# Substitutions in a minibinder against dTDP-fucosamine acetyltransferase

How does a small protein hold on to a surface that is both greasy and charged? This largely helical site on dTDP-fucosamine acetyltransferase sets leucines among arginines and a lysine. Covering a leucine is generally favorable, but taking water away from the charged group beside it has a cost.

The target sequence: MSATHDQTSIRTATPDDVSAMLTFDAYASTDARRGQFLGESVDQQQCQVAVQSGVVIGYVVLTYSFFDYGFINLVVVAPGYQRQGIARRLLLAAEARCTTQKLFISTNQSNLPSRRLILKAGFEPSGVIENLDEQDPELVYFKRIR

The starting binder, a helical protein of 67 residues: QRISDLPVADPAIYDEFQGAAKDMDEALEDYQSGEITAAQFRVLLDFMIERFPEQADQLEQFGRSLQ

All structures and outcomes here are computed predictions, with no experiment behind them. Each mutant is compared with the parent sequence, meaning the best design up to that point. Substitutions are always in the binder, and every residue numbered above 67 belongs to the target.

## Aspartate 30 to glutamine

Can a neutral amide replace this acid in the first helix? Predicted binding is sharply reduced. Asp30 forms salt bridges with the target's Arg116 and Lys120, whereas the mutant cannot be placed reliably on the target. Losing the negative charge probably contributes.

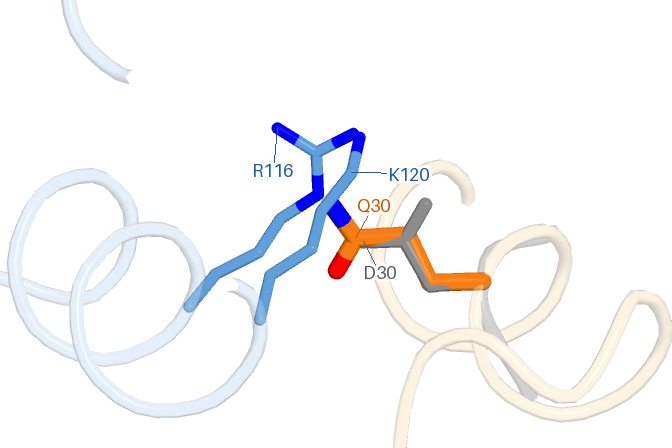
Aspartate 30 to glutamine, overlaid on the parent's pose, with the old side chain gray, the new one orange and target residues Arg116 and Lys120 blue. Dashes in these pictures mark polar contacts in a single prediction; the discussion ignores those that don't recur across predictions.

## Alanine 20 to lysine

What does a long, positive side chain do earlier in that helix? It greatly improves predicted binding, and Lys20 enters the parent sequence. Alanine only grazes the target's Leu112, while lysine packs against it and hydrogen-bonds to the backbone of Ser110. Lysine seems to suit this spot because it has a hydrocarbon stem for the leucine and a polar tip for the backbone.

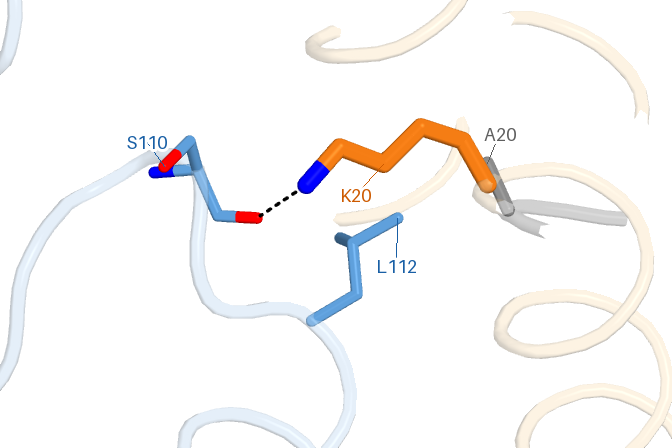
Alanine 20 to lysine, with target residues Ser110 and Leu112.

## Aspartate 23 to methionine and aspartate 30 to tryptophan

Can the first helix trade these acids for hydrophobic groups? Predicted binding falls steeply, and no dependable complex emerges. In the parent sequence, Asp23 rests against the target's Leu112 and Pro113, while Asp30 pairs with Arg116 and Lys120. Tryptophan cannot form those salt bridges, though either substitution could be responsible.

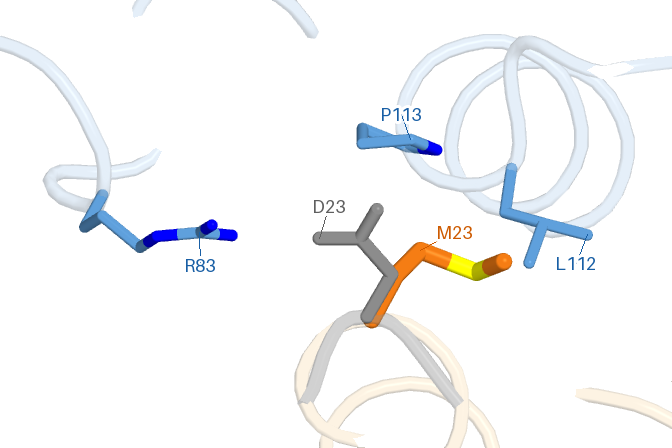
Aspartate 23 to methionine, overlaid on the parent's pose near target residues Arg83, Leu112 and Pro113.

## Glutamine 32 to arginine

Does a positive charge late in the first helix matter? Predicted binding is essentially unchanged, and Gln32 stays. Neither side chain makes lasting contact with the target, which probably explains the tolerance.

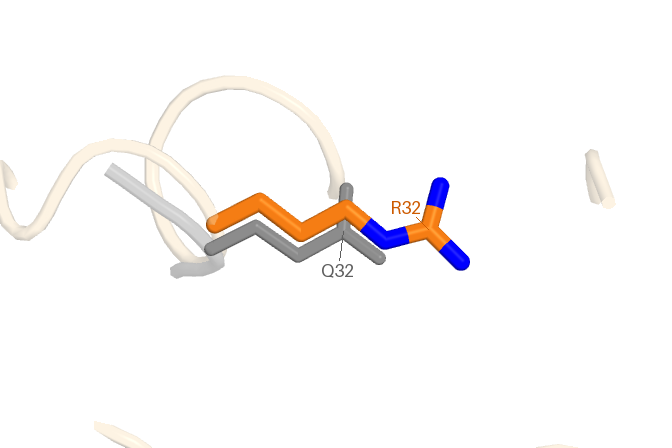
Glutamine 32 to arginine, with no target residue near enough to draw.

## Methionine 24 to aspartate and glutamine 40 to methionine

What if the first helix gains an acid and the second a methionine? The result is a large reduction in predicted binding, with no reliable placement. Met24 normally covers the target's Leu112, and Gln40 lies against Leu119. Pressing a carboxylate against leucine could be costly, but neither substitution is tested alone.

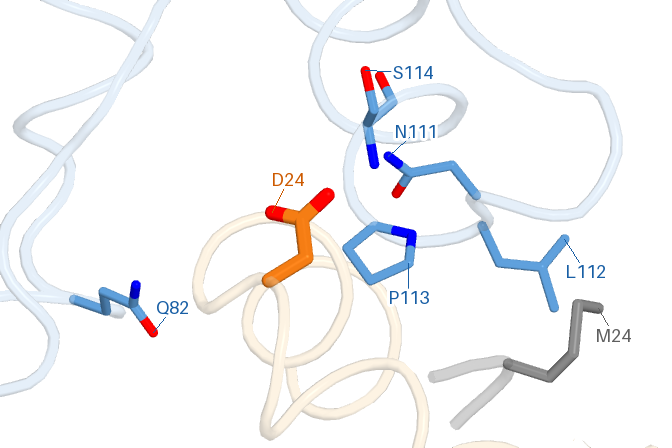
Methionine 24 to aspartate, overlaid on the parent's pose near target residues including Asn111, Leu112 and Pro113.

## Leucine 44 to tyrosine and phenylalanine 47 to valine

Can the second helix carry its aromatic ring one turn earlier? Predicted binding is much reduced. The parent's Leu44 nestles among the target's Leu112, Arg115 and Leu119, and Phe47 lies across Gln109, Ser110 and Leu112. The mutant finds no convincing fit, perhaps because tyrosine crowds one spot while valine underfills the other.

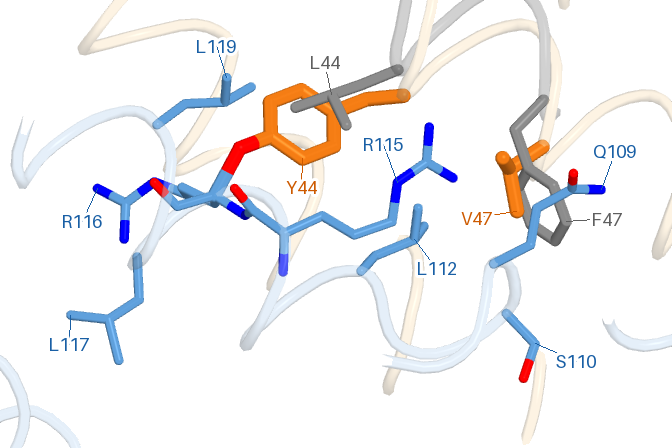
Leucine 44 to tyrosine and phenylalanine 47 to valine, with target residues including Gln109, Leu112, Arg115 and Leu119.

## Aspartate 30 to glutamate

Is a longer acid equivalent at position 30? No, predicted binding drops markedly. Glu30 keeps the salt bridges to the target's Arg116 and Lys120, and Lys20 gains packing against Ser110. However, the binder's Glu26 stops packing against Arg116, and its Glu35 loses a salt bridge to Arg88 and packing against Lys120. Accommodating the extra methylene may disturb these neighbors, so charge alone appears insufficient.

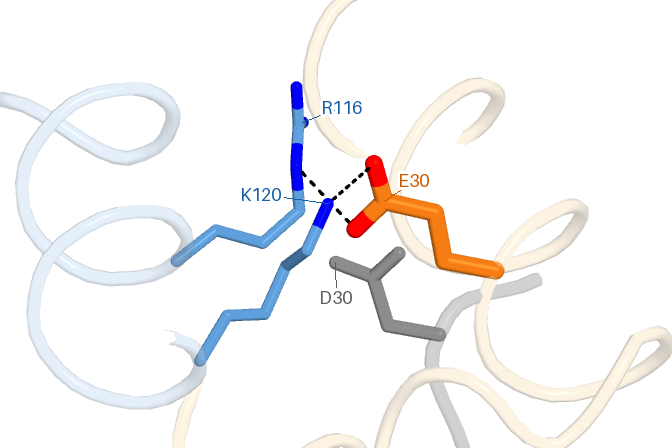
Aspartate 30 to glutamate, with target residues Arg116 and Lys120.

## Valine 43 to serine

How does a small polar residue fare here in the second helix? Predicted binding is improved, and Ser43 is carried forward. Valine only brushes the target's Arg115, whereas serine makes a backbone hydrogen bond to it. Removing the branched side chain may let the arginine approach more closely.

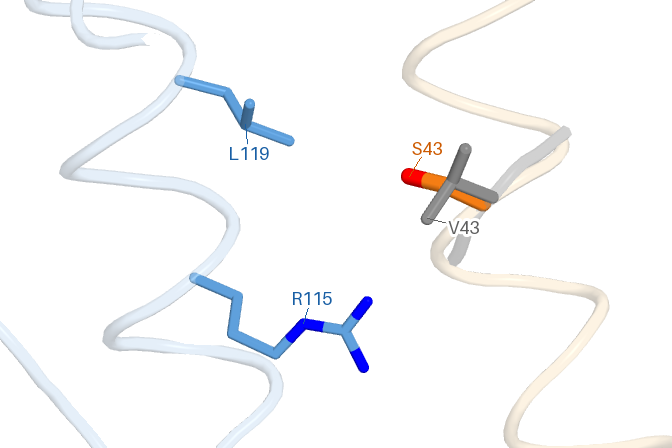
Valine 43 to serine, with target residues Arg115 and Leu119.

## Glutamine 40 to tryptophan

What about a large ring one turn earlier? It strongly reduces predicted binding. Trp40 keeps glutamine's contact with the target's Leu119 and also reaches Glu124 and Pro125. These contacts do not explain the loss, a reminder that touching more of the target need not help.

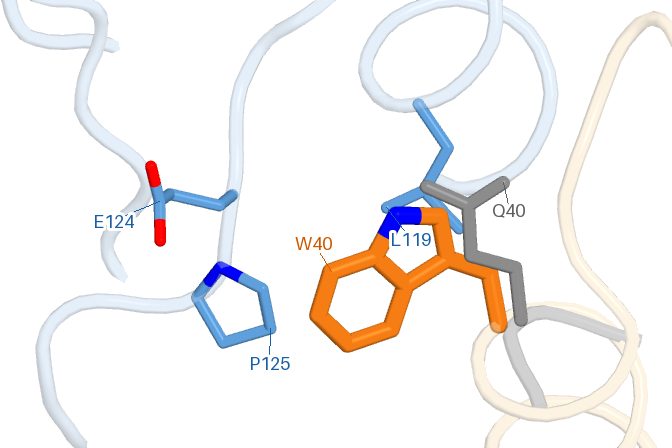
Glutamine 40 to tryptophan, with target residues Leu119, Glu124 and Pro125.

## Isoleucine 36 to valine and leucine 44 to phenylalanine

What happens when a loop residue shrinks and a second-helix residue grows? Predicted binding is heavily reduced. Ile36 sits against the target's Leu119 and Lys120, but valine scarcely reaches Leu119. Phe44 keeps Arg115 and Leu119 while exchanging Leu112 for Arg116. The binder shifts, losing Lys20's packing against Leu112, Glu35's salt bridge to Arg88 and Ser43's hydrogen bond to Arg115. Both substitutions preserve hydrophobicity, which suggests a problem of shape.

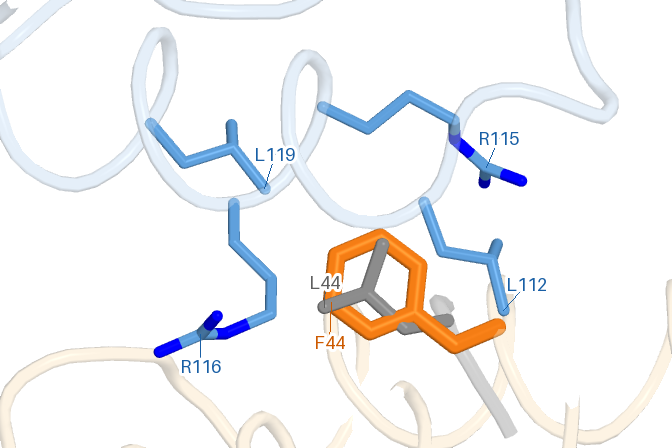
Leucine 44 to phenylalanine, with target residues Leu112, Arg115, Arg116 and Leu119.

## Serine 43 to aspartate and phenylalanine 47 to aspartate

Do more acids on the second helix suit this positive site? They bring a large reduction in predicted binding. Asp47 forms a salt bridge with the target's Arg115 and a hydrogen bond with Gln109, but lacks the ring's contacts with Ser110 and Leu112. Asp43 loses serine's hydrogen bond to Arg115, and Lys20 comes off Leu112. The new polar contacts apparently cannot repay what is lost.

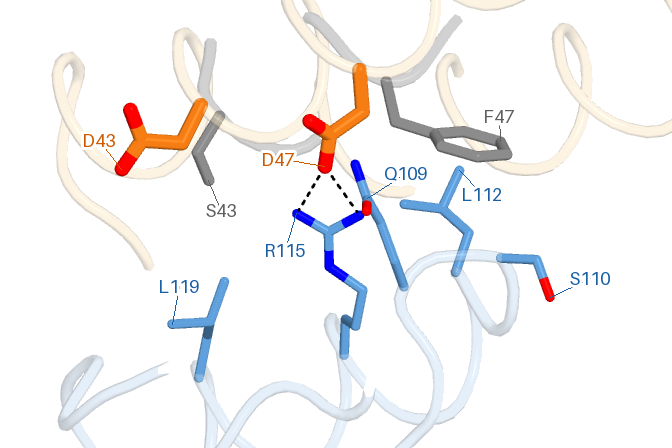
Serine 43 to aspartate and phenylalanine 47 to aspartate, with target residues including Gln109, Leu112 and Arg115.

## Aspartate 23 to arginine

Can position 23 reverse its charge? Predicted binding is severely reduced. Asp23 fits against the target's Leu112 and Pro113, while the mutant has no well-defined bound arrangement. Arginine may be too long for the space, or be repelled by the positive surface.

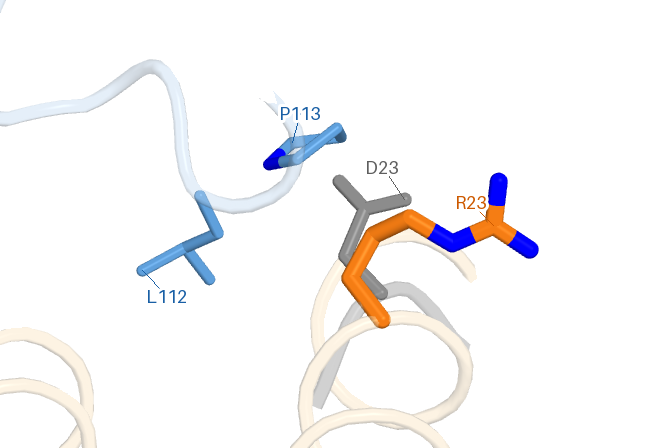
Aspartate 23 to arginine, with target residues Leu112 and Pro113.

## Aspartate 23 to leucine and aspartate 30 to glycine

How do leucine and glycine serve in the first helix? Predicted binding falls far below the parent's, and the binder's placement is uncertain. Leucine could in principle take over Asp23's contacts with the target's Leu112 and Pro113. Glycine, however, cannot pair with Arg116 or Lys120 and tends to destabilize helices. How the loss divides between them is unknown.

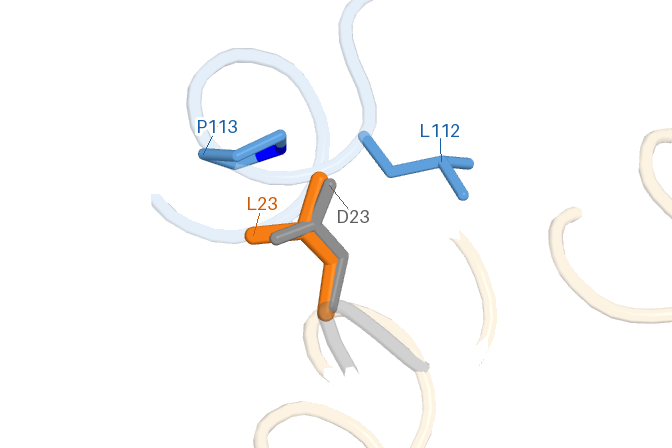
Aspartate 23 to leucine, overlaid on the parent's pose near target residues Leu112 and Pro113.

## Phenylalanine 47 to tyrosine

Does a hydroxyl on this ring make a difference? It leaves predicted binding about unchanged, so Phe47 stays. Tyrosine covers the same target residues, Gln109, Ser110 and Leu112, suggesting that the shared ring does the work.

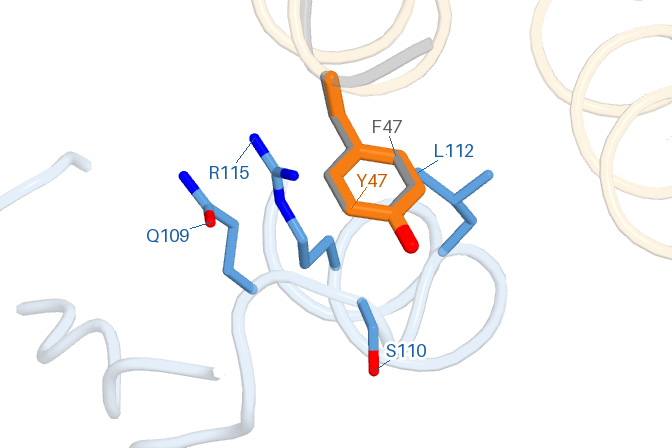
Phenylalanine 47 to tyrosine, with target residues Gln109, Ser110, Leu112 and Arg115.

## Phenylalanine 47 to serine

And what of a hydroxyl without the ring? Predicted binding is greatly reduced. Ser47 hydrogen-bonds to the target's Arg115, and the binder's Glu50 gains a hydrogen bond to Gln109, but the ring's packing disappears. Surface hydrogen bonds compete with water, which may make them poor compensation.

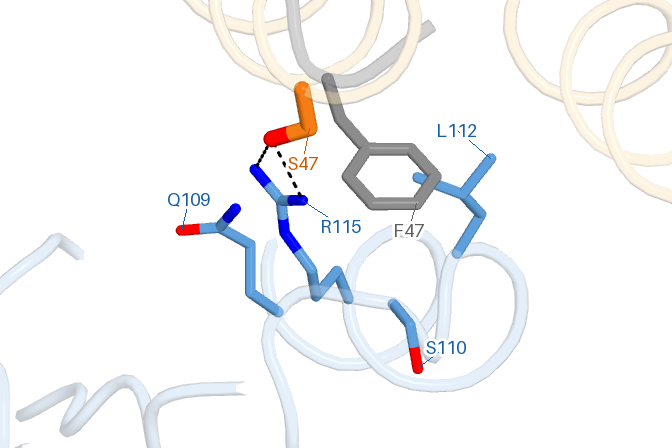
Phenylalanine 47 to serine, with target residues Gln109, Ser110, Leu112 and Arg115.

## Glutamate 26 to aspartate and glutamate 54 to serine

What follows from shortening a first-helix acid and removing one from the third helix? Predicted binding improves, and both substitutions join the parent sequence. Asp26 keeps the salt bridge to the target's Arg83 and the packing against Arg116. It gives up packing against Arg83, along with the salt bridge and backbone hydrogen bond to Arg116. Position 54 has no persistent target contact before or after, so the contacts leave the gain unexplained.

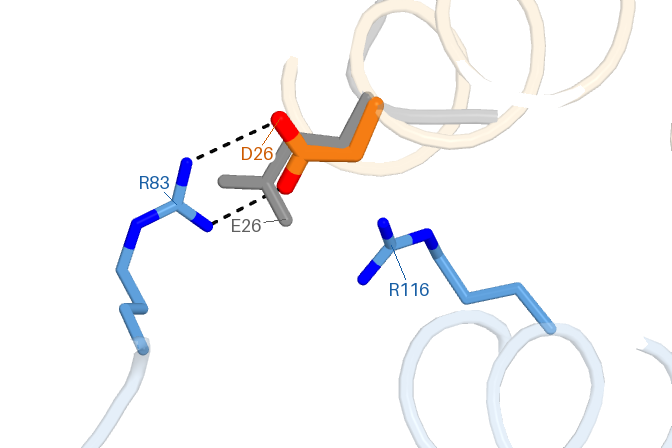
Glutamate 26 to aspartate, with target residues Arg83 and Arg116.

## Leucine 44 to alanine and phenylalanine 47 to isoleucine

Will smaller hydrophobic residues do on the second helix? Predicted binding drops steeply, with no trustworthy complex. Leu44 and Phe47 both meet the target's Leu112 and together span the surface from Gln109 to Leu119. Trimming both probably leaves gaps over that patch.

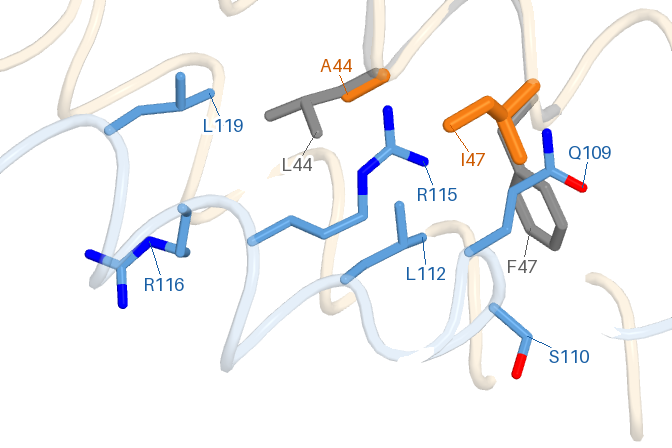
Leucine 44 to alanine and phenylalanine 47 to isoleucine, overlaid on the parent's pose near target residues including Gln109, Leu112 and Leu119.

## Phenylalanine 47 to asparagine

Can an amide stand in for the ring? Predicted binding is again much reduced, and the mutant's position on the target is unresolved. Asparagine is probably too small and polar to reproduce the packing against Gln109, Ser110 and Leu112, consistent with the serine mutant.

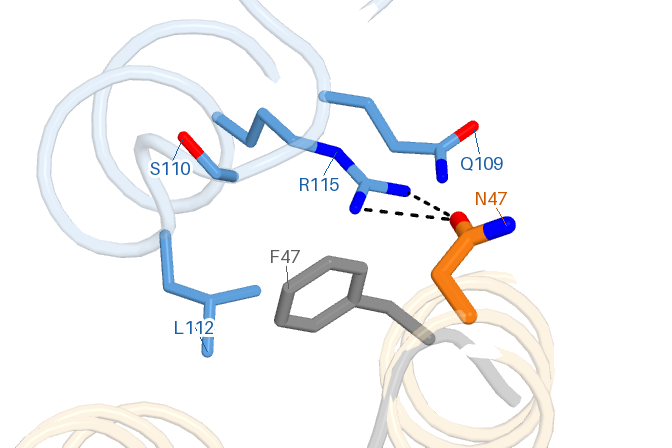
Phenylalanine 47 to asparagine, with target residues Gln109, Ser110, Leu112 and Arg115.

## Aspartate 26 to glutamate and isoleucine 36 to methionine

What if the longer acid returns alongside a flexible side chain in the loop? Predicted binding is roughly unchanged, and neither substitution is kept. Glu26 regains its salt bridge and backbone hydrogen bond to the target's Arg116. Met36 keeps Leu119 but touches Arg116 instead of Lys120, while the binder's Glu35 loses its salt bridge to Arg88. Gains and losses may cancel.

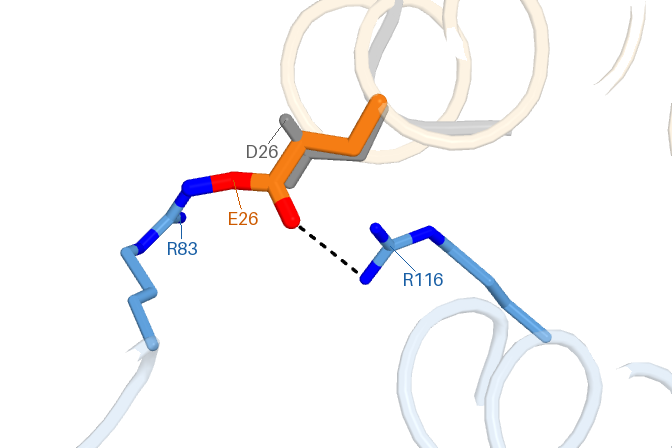
Aspartate 26 to glutamate, with target residues Arg83 and Arg116.

## The final design and what this target wants

The best design combines alanine 20 to lysine, valine 43 to serine, glutamate 26 to aspartate and glutamate 54 to serine. Its interface is modelled with confidence, and predicted binding is greatly improved over the start.

Its sequence: QRISDLPVADPAIYDEFQGKAKDMDDALEDYQSGEITAAQFRSLLDFMIERFPSQADQLEQFGRSLQ

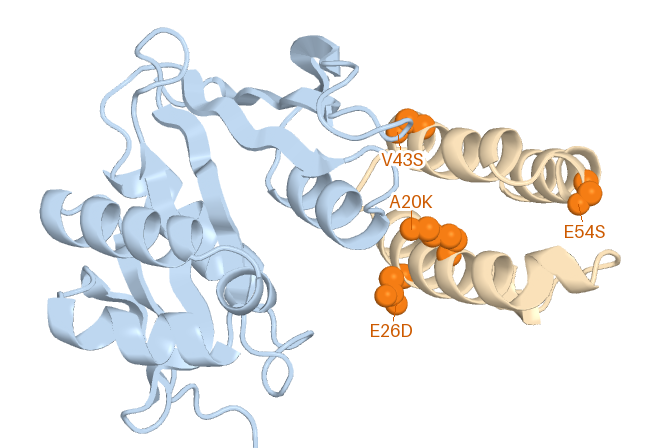
The final complex, with the target pale blue, the binder pale orange and side chains that differ from the start as orange spheres.

The predictions favor a closely fitted cover for the target's Leu112 and Leu119, built from the binder's Met24, Ile36, Gln40, Leu44 and Phe47. The evidence is clearest at position 47, where phenylalanine or tyrosine serves and small polar residues do not. Positions 24, 36 and 44 change only in paired substitutions, so their individual needs are less certain. Around this patch, lysine is favored at 20 to reach Ser110 and Leu112, and serine at 43 beside Arg115.

The predictions also favor acids facing the target's positive residues: Asp30 for Arg116 and Lys120, an acid at 26 for Arg83, and Glu35, never itself varied, for Arg88. Aspartate is the best residue tried at both 23 and 30, and at 30 even glutamate falls well short. The changes to avoid are arginine at 23, tryptophan at 40, resizing Leu44 together with its hydrophobic neighbors, and trading the ring at 47 for a hydrogen bond or salt bridge.